Mutations in a minibinder against the transcriptional regulator SlyA

The surface that the binder comes to cover on SlyA, a transcriptional regulator from Solirubrobacterales, is made up of helices and loops, including a stretch near the C-terminus. The binder is a 69-residue chain with three helices. All structures and effects on binding described here are computed, not measured in a laboratory.

Target sequence: MGAVATTSKVAGGHGQRPECLTSDLGWLLSNASYALAGEIAQAFGPLGISPRGFHVLEAAAFDGGHTQSELAEMVGLDKTTMVVTVDALEAAGLAERRPSETDRRARVIEVTDAGREKIAEARAVIKAVQADVLGSLPPEQAEALLETLATLVGDRLSERIQCSPPLRRRQPR

Starting binder sequence: GKEEVIEEFREYLKEEGLSDELIEELAEEFREYLKVMMAYYGFPDDNEEELEKLANDFITYFVGYYIHQ

The predicted pose of the binder on its target:
């Protein structure tokens, strides 16, 4: 297994990373997000619910009365994936389908008491992982980091620009 | 599926002129990235739209150094 001699591996650099990358906001955010996602996914293993299941459950608990189509739009899942996810939540007793109050033909997703307990449990897991990660920093620095990112996301970076991705469905040859 | 997206990823890097050794190393890193992110987001292996988004993110933020020097 010959290493690529002069180039860094993506995740665990061989040699020093260029200084321009460690001052690149996009690179920093993406690398932090990827590392954190791995820790959260690992921590979710014992919960018996995936992070996707948690996000769907949390969205269903917010305001209540959402259809599967509305939930799919809220969390960014296609309709087929949402059906499978809700089926699993219902089988686990965390959510159930019931008729809408405003349209008896429409079905809404209601979170059960067990589902609410699972949400609280998952939130505690995420909070614990986050606290451990931020605990490597001085407290004032960790607090400033969260406040600054929340400000950026909620204001200057609150809208998405559509771009042509590098890799997309290629035309048949 | 997942293997199809990984193969498209290899083809893209080959067209960009990367060596076979670097392509295979980056493809293995990309496979691990997909494993982590699919577990985190909880989406199925055959969701090509989400897999393609992940591939483009990986290219942009983790591979771009090798391509855009």
């Amino acid at each position: 297994m010959g290493a690529v001699a002069t180039t860094s591996k993506v995740a665990g650099g061989h040699g020093q990373r260029p200084e321009c990358l460690t001052s690149d906001l996009g690179w920093l955010l993406s690398n932090a997000s990827y590392a954190l996602a791995g820790e959260i996914a690992q921590a979710f293993g014992p919960l018996g619910i995936s992070p996707r299941g948690f996000h769907v459950l949390e969205a269903a608990a917010f305001d209540g009365g959402h259809t599967q189509s509305e939930l799919a739009e809220m969390v960014g899942l296609d309709k087929t994936t949402m059906v499978v996810t809700v089926d699993a939540l219902e089988a686990a007793g965390l959510a159930e389908r019931r008729p809408s109050e405003t349209d008896r033909r429409a079905r809404v997703i209601e979170v059960t008491d067990a589902g609410r307990e699972k949400i609280a449990e998952a939130r505690a897991v995420i909070k614990a992982v986050q606290a451990d990660v931020l605990g490597s920093l001085p407290p004032e620095q960790a607090e400033a980091l969260l406040e600054t990112l929340a400000t950026l996301v909620g204001d200057r970076l609150s809208e998405r620009i559509q771009c042509s991705p590098p890799l997309r469905r290629r035309q048949p040859r | 599926g997942k293997e199809e997206v990984i193969e498209e990823f290899r083809e893209y890097l080959k067209e960009e002129g990367l060596s076979d050794e670097l392509i295979e190393e980056l493809a293995e890193e990309f496979r691990e990235y997909l494993k982590v992110m699919m577990a985190y987001y909880g989406f199925p292996d055959d969701n090509e739209e989400e897999l393609e988004k992940l591939a483009n993110d990986f290219i942009t933020y983790f591979v771009g150094y090798y391509i855009h020097q």

The starting design has no reliably modelled position on the target. Each design is made from the best design so far and compared with it, and all mutations are in the binder.

Design 1. Leucine in place of Glu8 (helix 1) and asparagine in place of Tyr41 (helix 2) are predicted to weaken binding. One mutation removes a charge and the other an aromatic ring, but with neither complex modelled reliably, contacts cannot explain the loss. The starting design is kept.

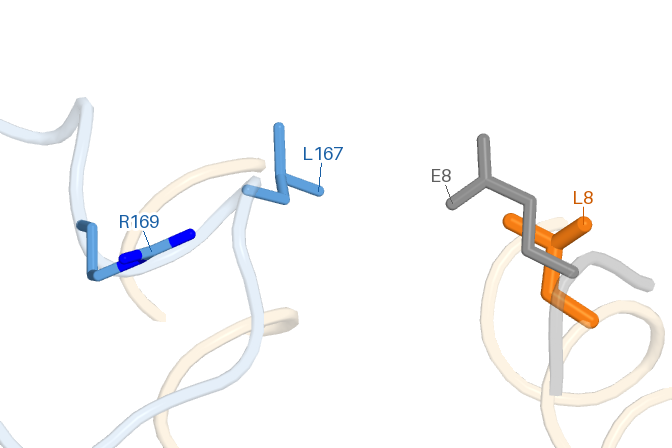
Leucine in place of binder Glu8, with target Leu167 and Arg169; in close-ups the old side chain is gray, the new one orange and the target's residues blue. The close-ups each come from a single predicted structure, whose polar contacts are dashed; some don't hold up in repeat predictions, and the text doesn't count them.

Design 2. Phenylalanine in place of Asn56, in helix 3, leaves predicted binding about the same. A small polar amide becomes a large nonpolar ring, yet the binder's placement remains uncertain, so little is learned about this position. The mutation is not retained.

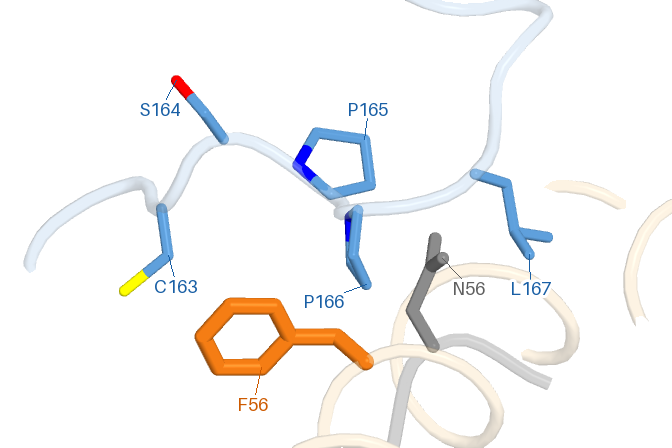
Phenylalanine in place of binder Asn56, with target residues Cys163 to Leu167.

Design 3. With aspartate in place of Tyr40 (helix 2) and glutamate in place of Pro44 (the following loop), binding is predicted to weaken. Both add negative charge, at the cost of an aromatic ring and a rigid loop residue. There are no dependable contacts to interpret, and both are dropped.

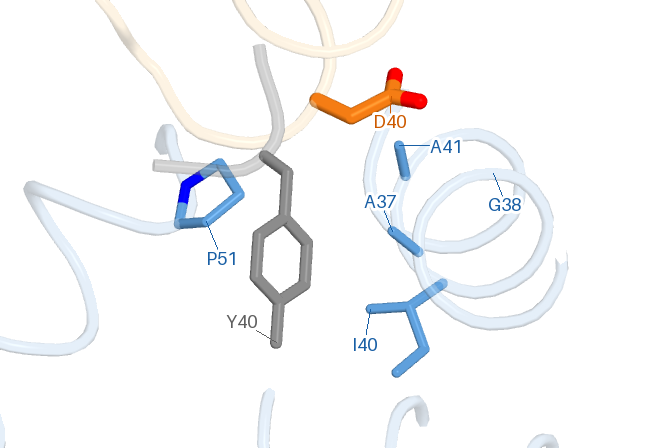
Aspartate in place of binder Tyr40, with target Ala37, Gly38, Ile40, Ala41 and Pro51.

Design 4. Lysine in place of Glu8, glycine in place of Ala39 and methionine in place of Tyr40 together weaken predicted binding. Glycine may loosen helix 2, but the complex is still unresolved and no single mutation can be blamed. The starting design stays.

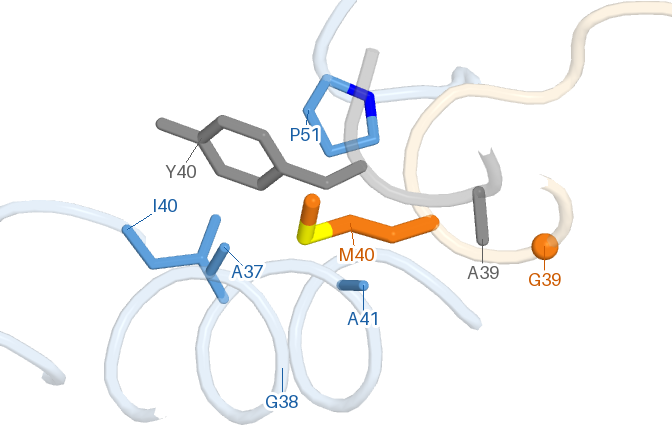
Methionine in place of binder Tyr40 and glycine in place of Ala39, with target Ala37, Gly38, Ile40, Ala41 and Pro51.

Design 5. Glutamine in place of Tyr33, in helix 2, is predicted to weaken binding. As the only mutation, it suggests that the aromatic side chain is useful here, although the uncertain models cannot show why. Tyr33 is kept.

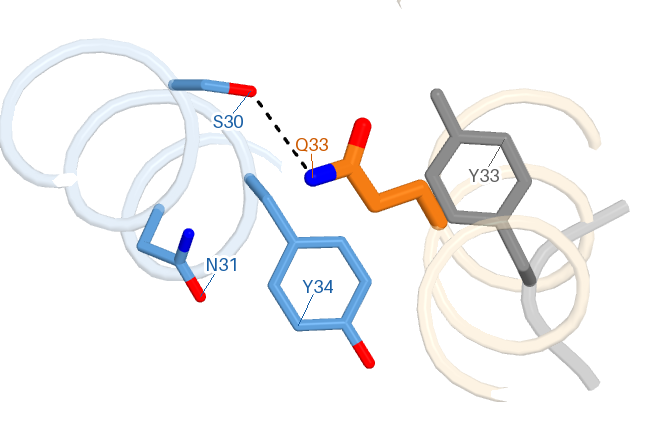
Glutamine in place of binder Tyr33, with target Ser30, Asn31 and Tyr34.

Design 6. Lysine in place of Glu25 (helix 2), valine in place of Phe43 (loop) and asparagine in place of Tyr61 (helix 3) are predicted to strengthen binding. The binder now has a well-defined position. Its Asn61 rests against target Ser30 and hydrogen-bonds to it, a natural pairing of small polar side chains. Binder Val43 only grazes target Arg52, and Lys25 makes no lasting contact. Asn61 offers the most visible explanation, but its effect is not isolated. All three are carried forward.

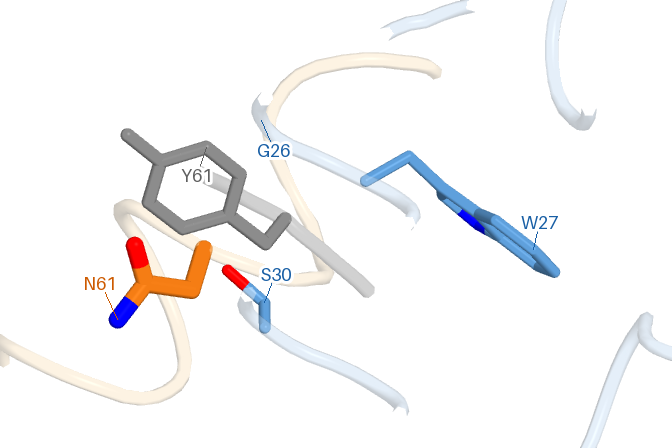
Asparagine in place of binder Tyr61, with target Gly26, Trp27 and Ser30.

Design 7. Glutamate in place of Val36 and aspartate in place of Asn56 are predicted to weaken binding greatly. Binder Val36 had packed against target Tyr34, while Asn56 lay along target Pro165, Pro166 and Leu167 and hydrogen-bonded to the Leu167 backbone. The variant has no reliable placement. Charges may suit these largely nonpolar surroundings poorly, and aspartate lacks the amide's hydrogen-bond donor. Both are discarded.

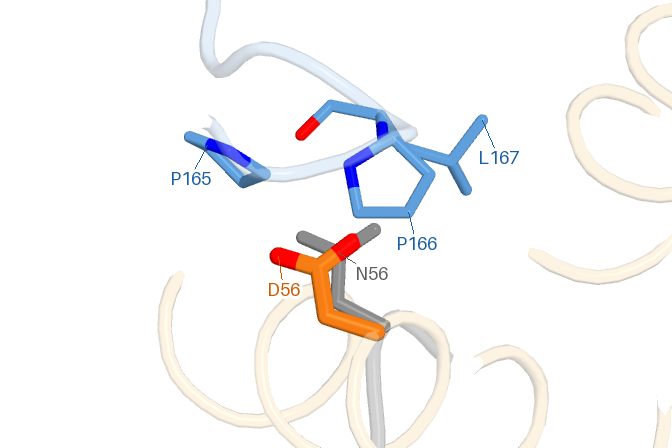
Aspartate in place of binder Asn56, laid onto the earlier design's pose, with target Pro165, Pro166 and Leu167.

Design 8. Glutamine in place of Phe9, phenylalanine in place of Tyr40 and leucine in place of Ile59 sharply weaken predicted binding. Binder Tyr40 had sat against target Ala37, Ile40, Ala41 and Pro51, with a backbone-to-backbone hydrogen bond to Arg52. Binder Ile59 had packed on target Pro166 and Leu167, and Phe9 had brushed Leu167. The binding mode becomes uncertain, possibly through the lost hydroxyl, the altered branching or a disturbed binder core. Design 6 remains the best design so far.

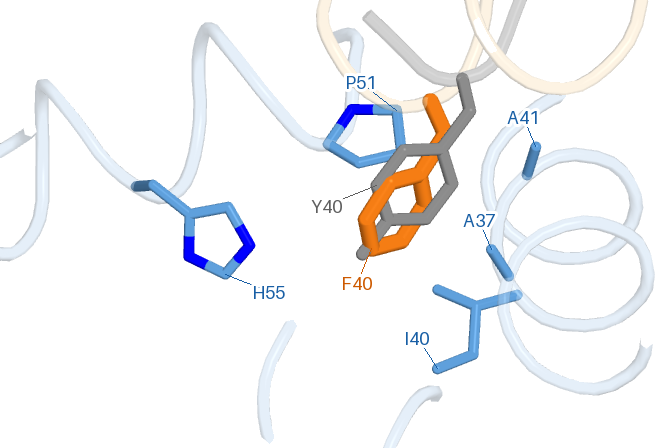
Phenylalanine in place of binder Tyr40, with target Ala37, Ile40, Ala41, Pro51 and His55.

Design 9. Alanine in place of Val36 and lysine in place of Asn61 bring a large predicted weakening of binding, and the model no longer places the binder reliably. Alanine offers less surface to target Tyr34 than valine did, and lysine may be too long to reproduce the hydrogen bond to target Ser30. Either could be responsible, and neither is kept.

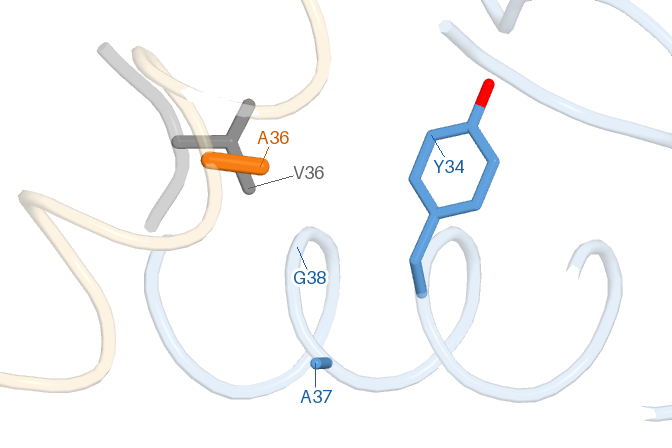
Alanine in place of binder Val36, with target Tyr34, Ala37 and Gly38.

Design 10. Aspartate in place of Glu49 and proline in place of Tyr65, both in helix 3, are predicted to strengthen binding. Binder Glu49 had been close to the like charge of target Asp78, and the shorter aspartate makes no persistent contact at this stage, which may ease repulsion. Pro65 gives up the tyrosine's packing on target Leu21 and Trp27 and its hydrogen bond to Asp24, so the contacts explain the gain only in part. This becomes the best design so far.

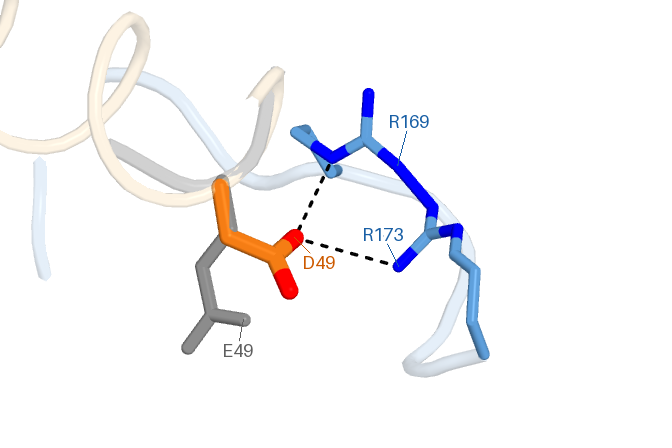
Aspartate in place of binder Glu49, with target Arg169 and Arg173.

Design 11. With isoleucine in place of Tyr33 and phenylalanine in place of Tyr41, predicted binding weakens markedly. Binder Tyr33 had packed on target Tyr34 and binder Tyr41 on target Arg52, and the new complex is poorly defined. Losing the ring at position 33 would fit design 5, although losing the polar hydroxyl at position 41 may also matter. Both are dropped.

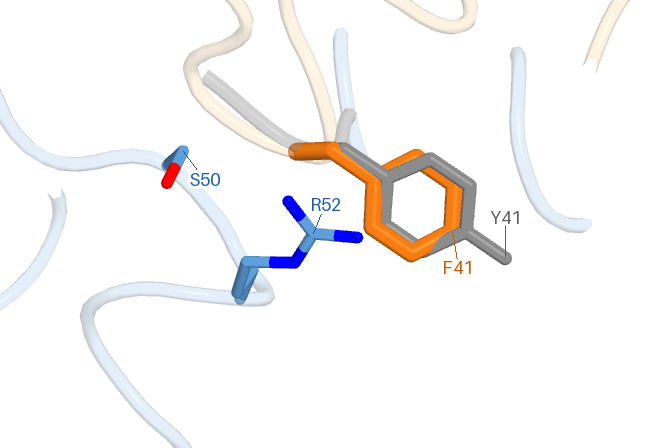
Phenylalanine in place of binder Tyr41, laid onto the earlier design's pose, with target Ser50 and Arg52.

Design 12. Glutamine in place of Tyr33, glutamate in place of Lys53 and arginine in place of Asn56 are predicted to weaken binding severely. Binder Lys53 had formed a salt bridge with target Asp78, which glutamate would be expected to repel. The other mutations remove the ring against target Tyr34 and the compact amide bonded to the target's Leu167 backbone. No dependable placement remains, and design 10 stands.

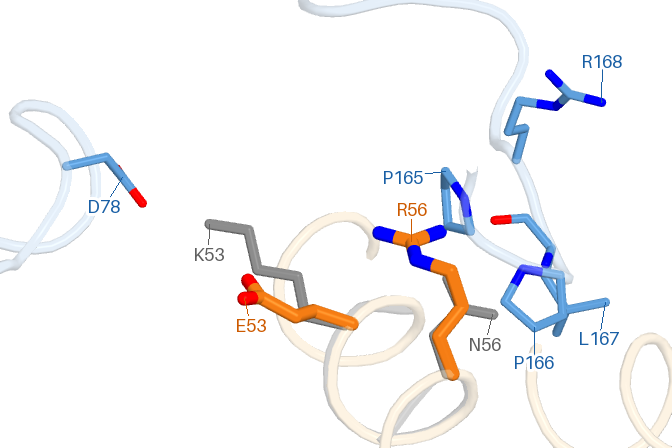
Arginine in place of binder Asn56 and glutamate in place of Lys53, laid onto the earlier design's pose, with target Asp78 and Pro165 to Arg168.

Design 13. Lysine in place of Glu8, lysine in place of Gly42 and valine in place of Ala55 greatly weaken predicted binding, leaving the complex unresolved. The original residues made only glancing contacts, Glu8 and Ala55 with target Leu167 and Gly42 with target Ser50. Positive charge near the target's arginines, or strain from replacing two small residues, could account for the loss. None is retained.

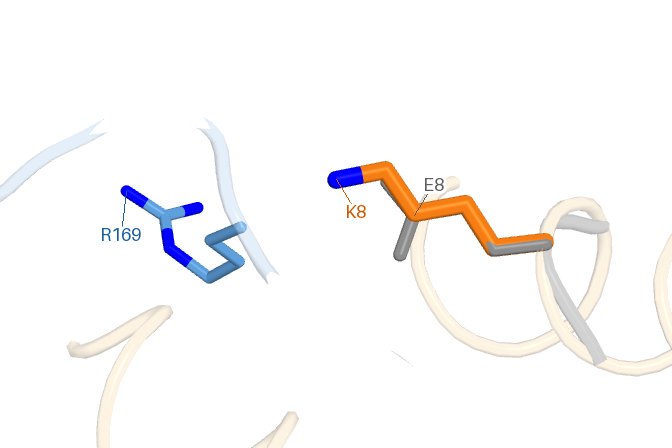
Lysine in place of binder Glu8, laid onto the earlier design's pose, with target Arg169.

Design 14. Asparagine in place of Tyr41 is predicted to strengthen binding. The smaller polar side chain packs on target Arg52, as the tyrosine did, while binder Tyr12 and Glu52 lose their packing on target Leu167. These contacts do not explain the gain. The same mutation was part of the weaker design 1, so its value may depend on the surrounding sequence. Asn41 is carried forward.

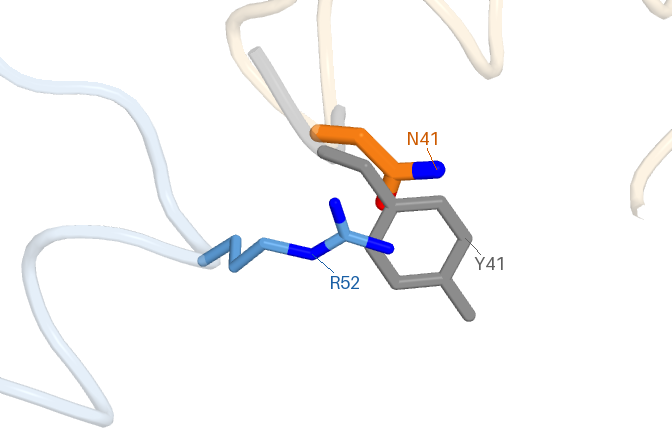
Asparagine in place of binder Tyr41, with target Arg52.

Design 15. Leucine in place of Val36 and tyrosine in place of Asn61 are predicted to weaken binding substantially. The former contacts, with target Tyr34 and Ser30 respectively, give way to an uncertain binding mode. Leucine may fit less well than valine, and Tyr61 restores the residue found in all the early, unresolved designs. Design 14 remains the best design so far.

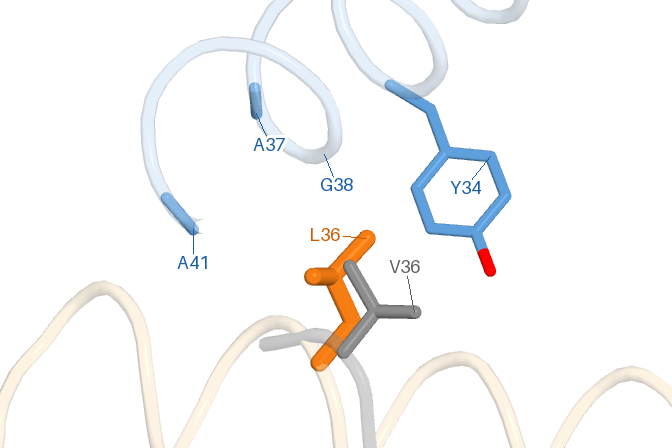
Leucine in place of binder Val36, with target Tyr34, Ala37, Gly38 and Ala41.

Design 16. Tryptophan in place of Val5, threonine in place of Val36 and tryptophan in place of Glu52 strengthen predicted binding. Binder Val5 and Glu52 had both packed on target Arg169. Now Trp5 lies against target Leu167 and Arg170, while Trp52 covers target Pro165, Arg168 and Arg169 and hydrogen-bonds to the Leu167 backbone. Broad indole rings are well suited to proline and arginine side chains. Binder Thr36, shaped like valine, keeps the contact with target Tyr34. The binder also shifts, and its Glu4 and Glu8 gain salt bridges to target Arg170. The mutations share the credit and are all retained.

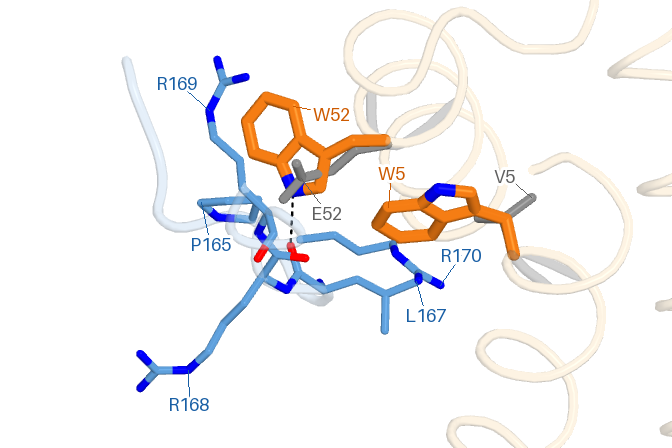
Tryptophans in place of binder Glu52 and Val5, with target Pro165 and Leu167 to Arg170.

Design 17. Leucine in place of Glu8 makes little difference to predicted binding. The salt bridge to target Arg170 becomes a packing contact with the same residue, and binder Tyr40 loses a hydrogen bond to target His55. Nonpolar contact may compensate, or these polar bonds may contribute little. Glu8 is kept.

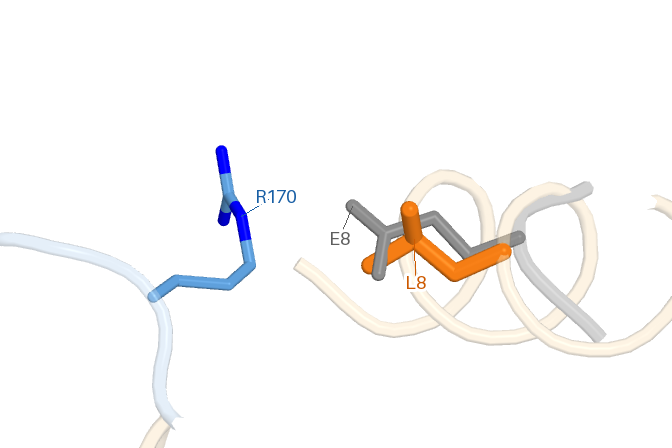
Leucine in place of binder Glu8, with target Arg170.

Design 18. With aspartate in place of Glu32, alanine in place of Val63 and alanine in place of Gly64, predicted binding is essentially unchanged. Binder residue 32 just grazes target Tyr34 in either form, and residues 63 and 64 stay clear of lasting contact. Binder Glu8 gains packing on target Leu167 without evident benefit. The mutations are not retained.

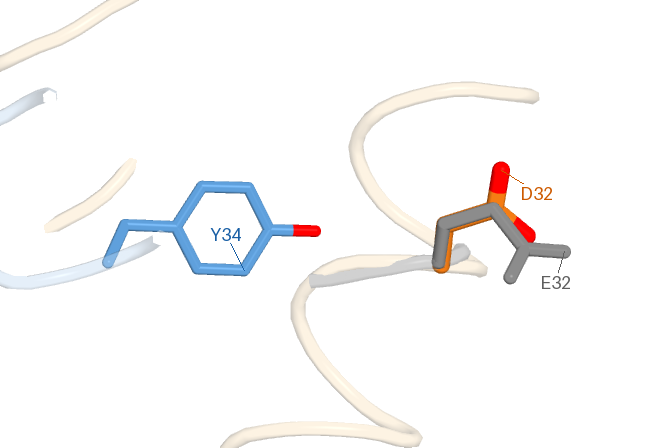
Aspartate in place of binder Glu32, with target Tyr34.

Design 16 is the best overall, with a confidently modelled interface and far stronger predicted binding than the starting design.

Final binder sequence: GKEEWIEEFREYLKEEGLSDELIEKLAEEFREYLKTMMAYNGVPDDNEDELWKLANDFITNFVGPYIHQ

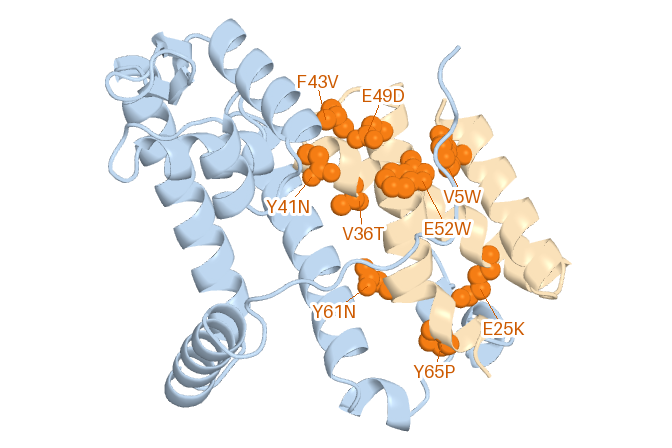
The whole final complex, with the target in pale blue, the binder in pale orange and side chains that differ from the start as orange spheres.

On the target's helices, the predictions favor aromatic packing alongside compact side chains. Binder Tyr33, Thr36 and Phe62 gather around target Tyr34, and binder Tyr40 rests on target Ala37, Ile40, Ala41 and Pro51. At binder position 36, only the β-branched valine and threonine appear in well-defined complexes. Asparagine is favored at position 61, beside target Ser30, and at position 41, beside target Arg52.

Along the target's Pro165 to Arg170 loop, the predictions favor large rings and hydrogen bonds to the backbone. Binder Trp5, Tyr12, Trp52 and Ile59 provide packing, while Trp52 and Asn56 bond to target Leu167. Complementary charges complete the interface: binder Glu4, Glu8 and Glu48 pair with target Arg170, Asp49 with target Arg169, Glu50 with target Arg52, and Lys53 with target Asp78. The bridge from Glu8 appears dispensable, and binder Asp49 still lies near the like charge of target Asp78.

The predictions disfavor replacing binder Tyr33 or Tyr40, placing charge at positions 36 or 56, reversing the charge at 53, and using lysine or tyrosine at 61. Except for glutamine at position 33, these cautions come from combined mutations and are less certain for any one residue.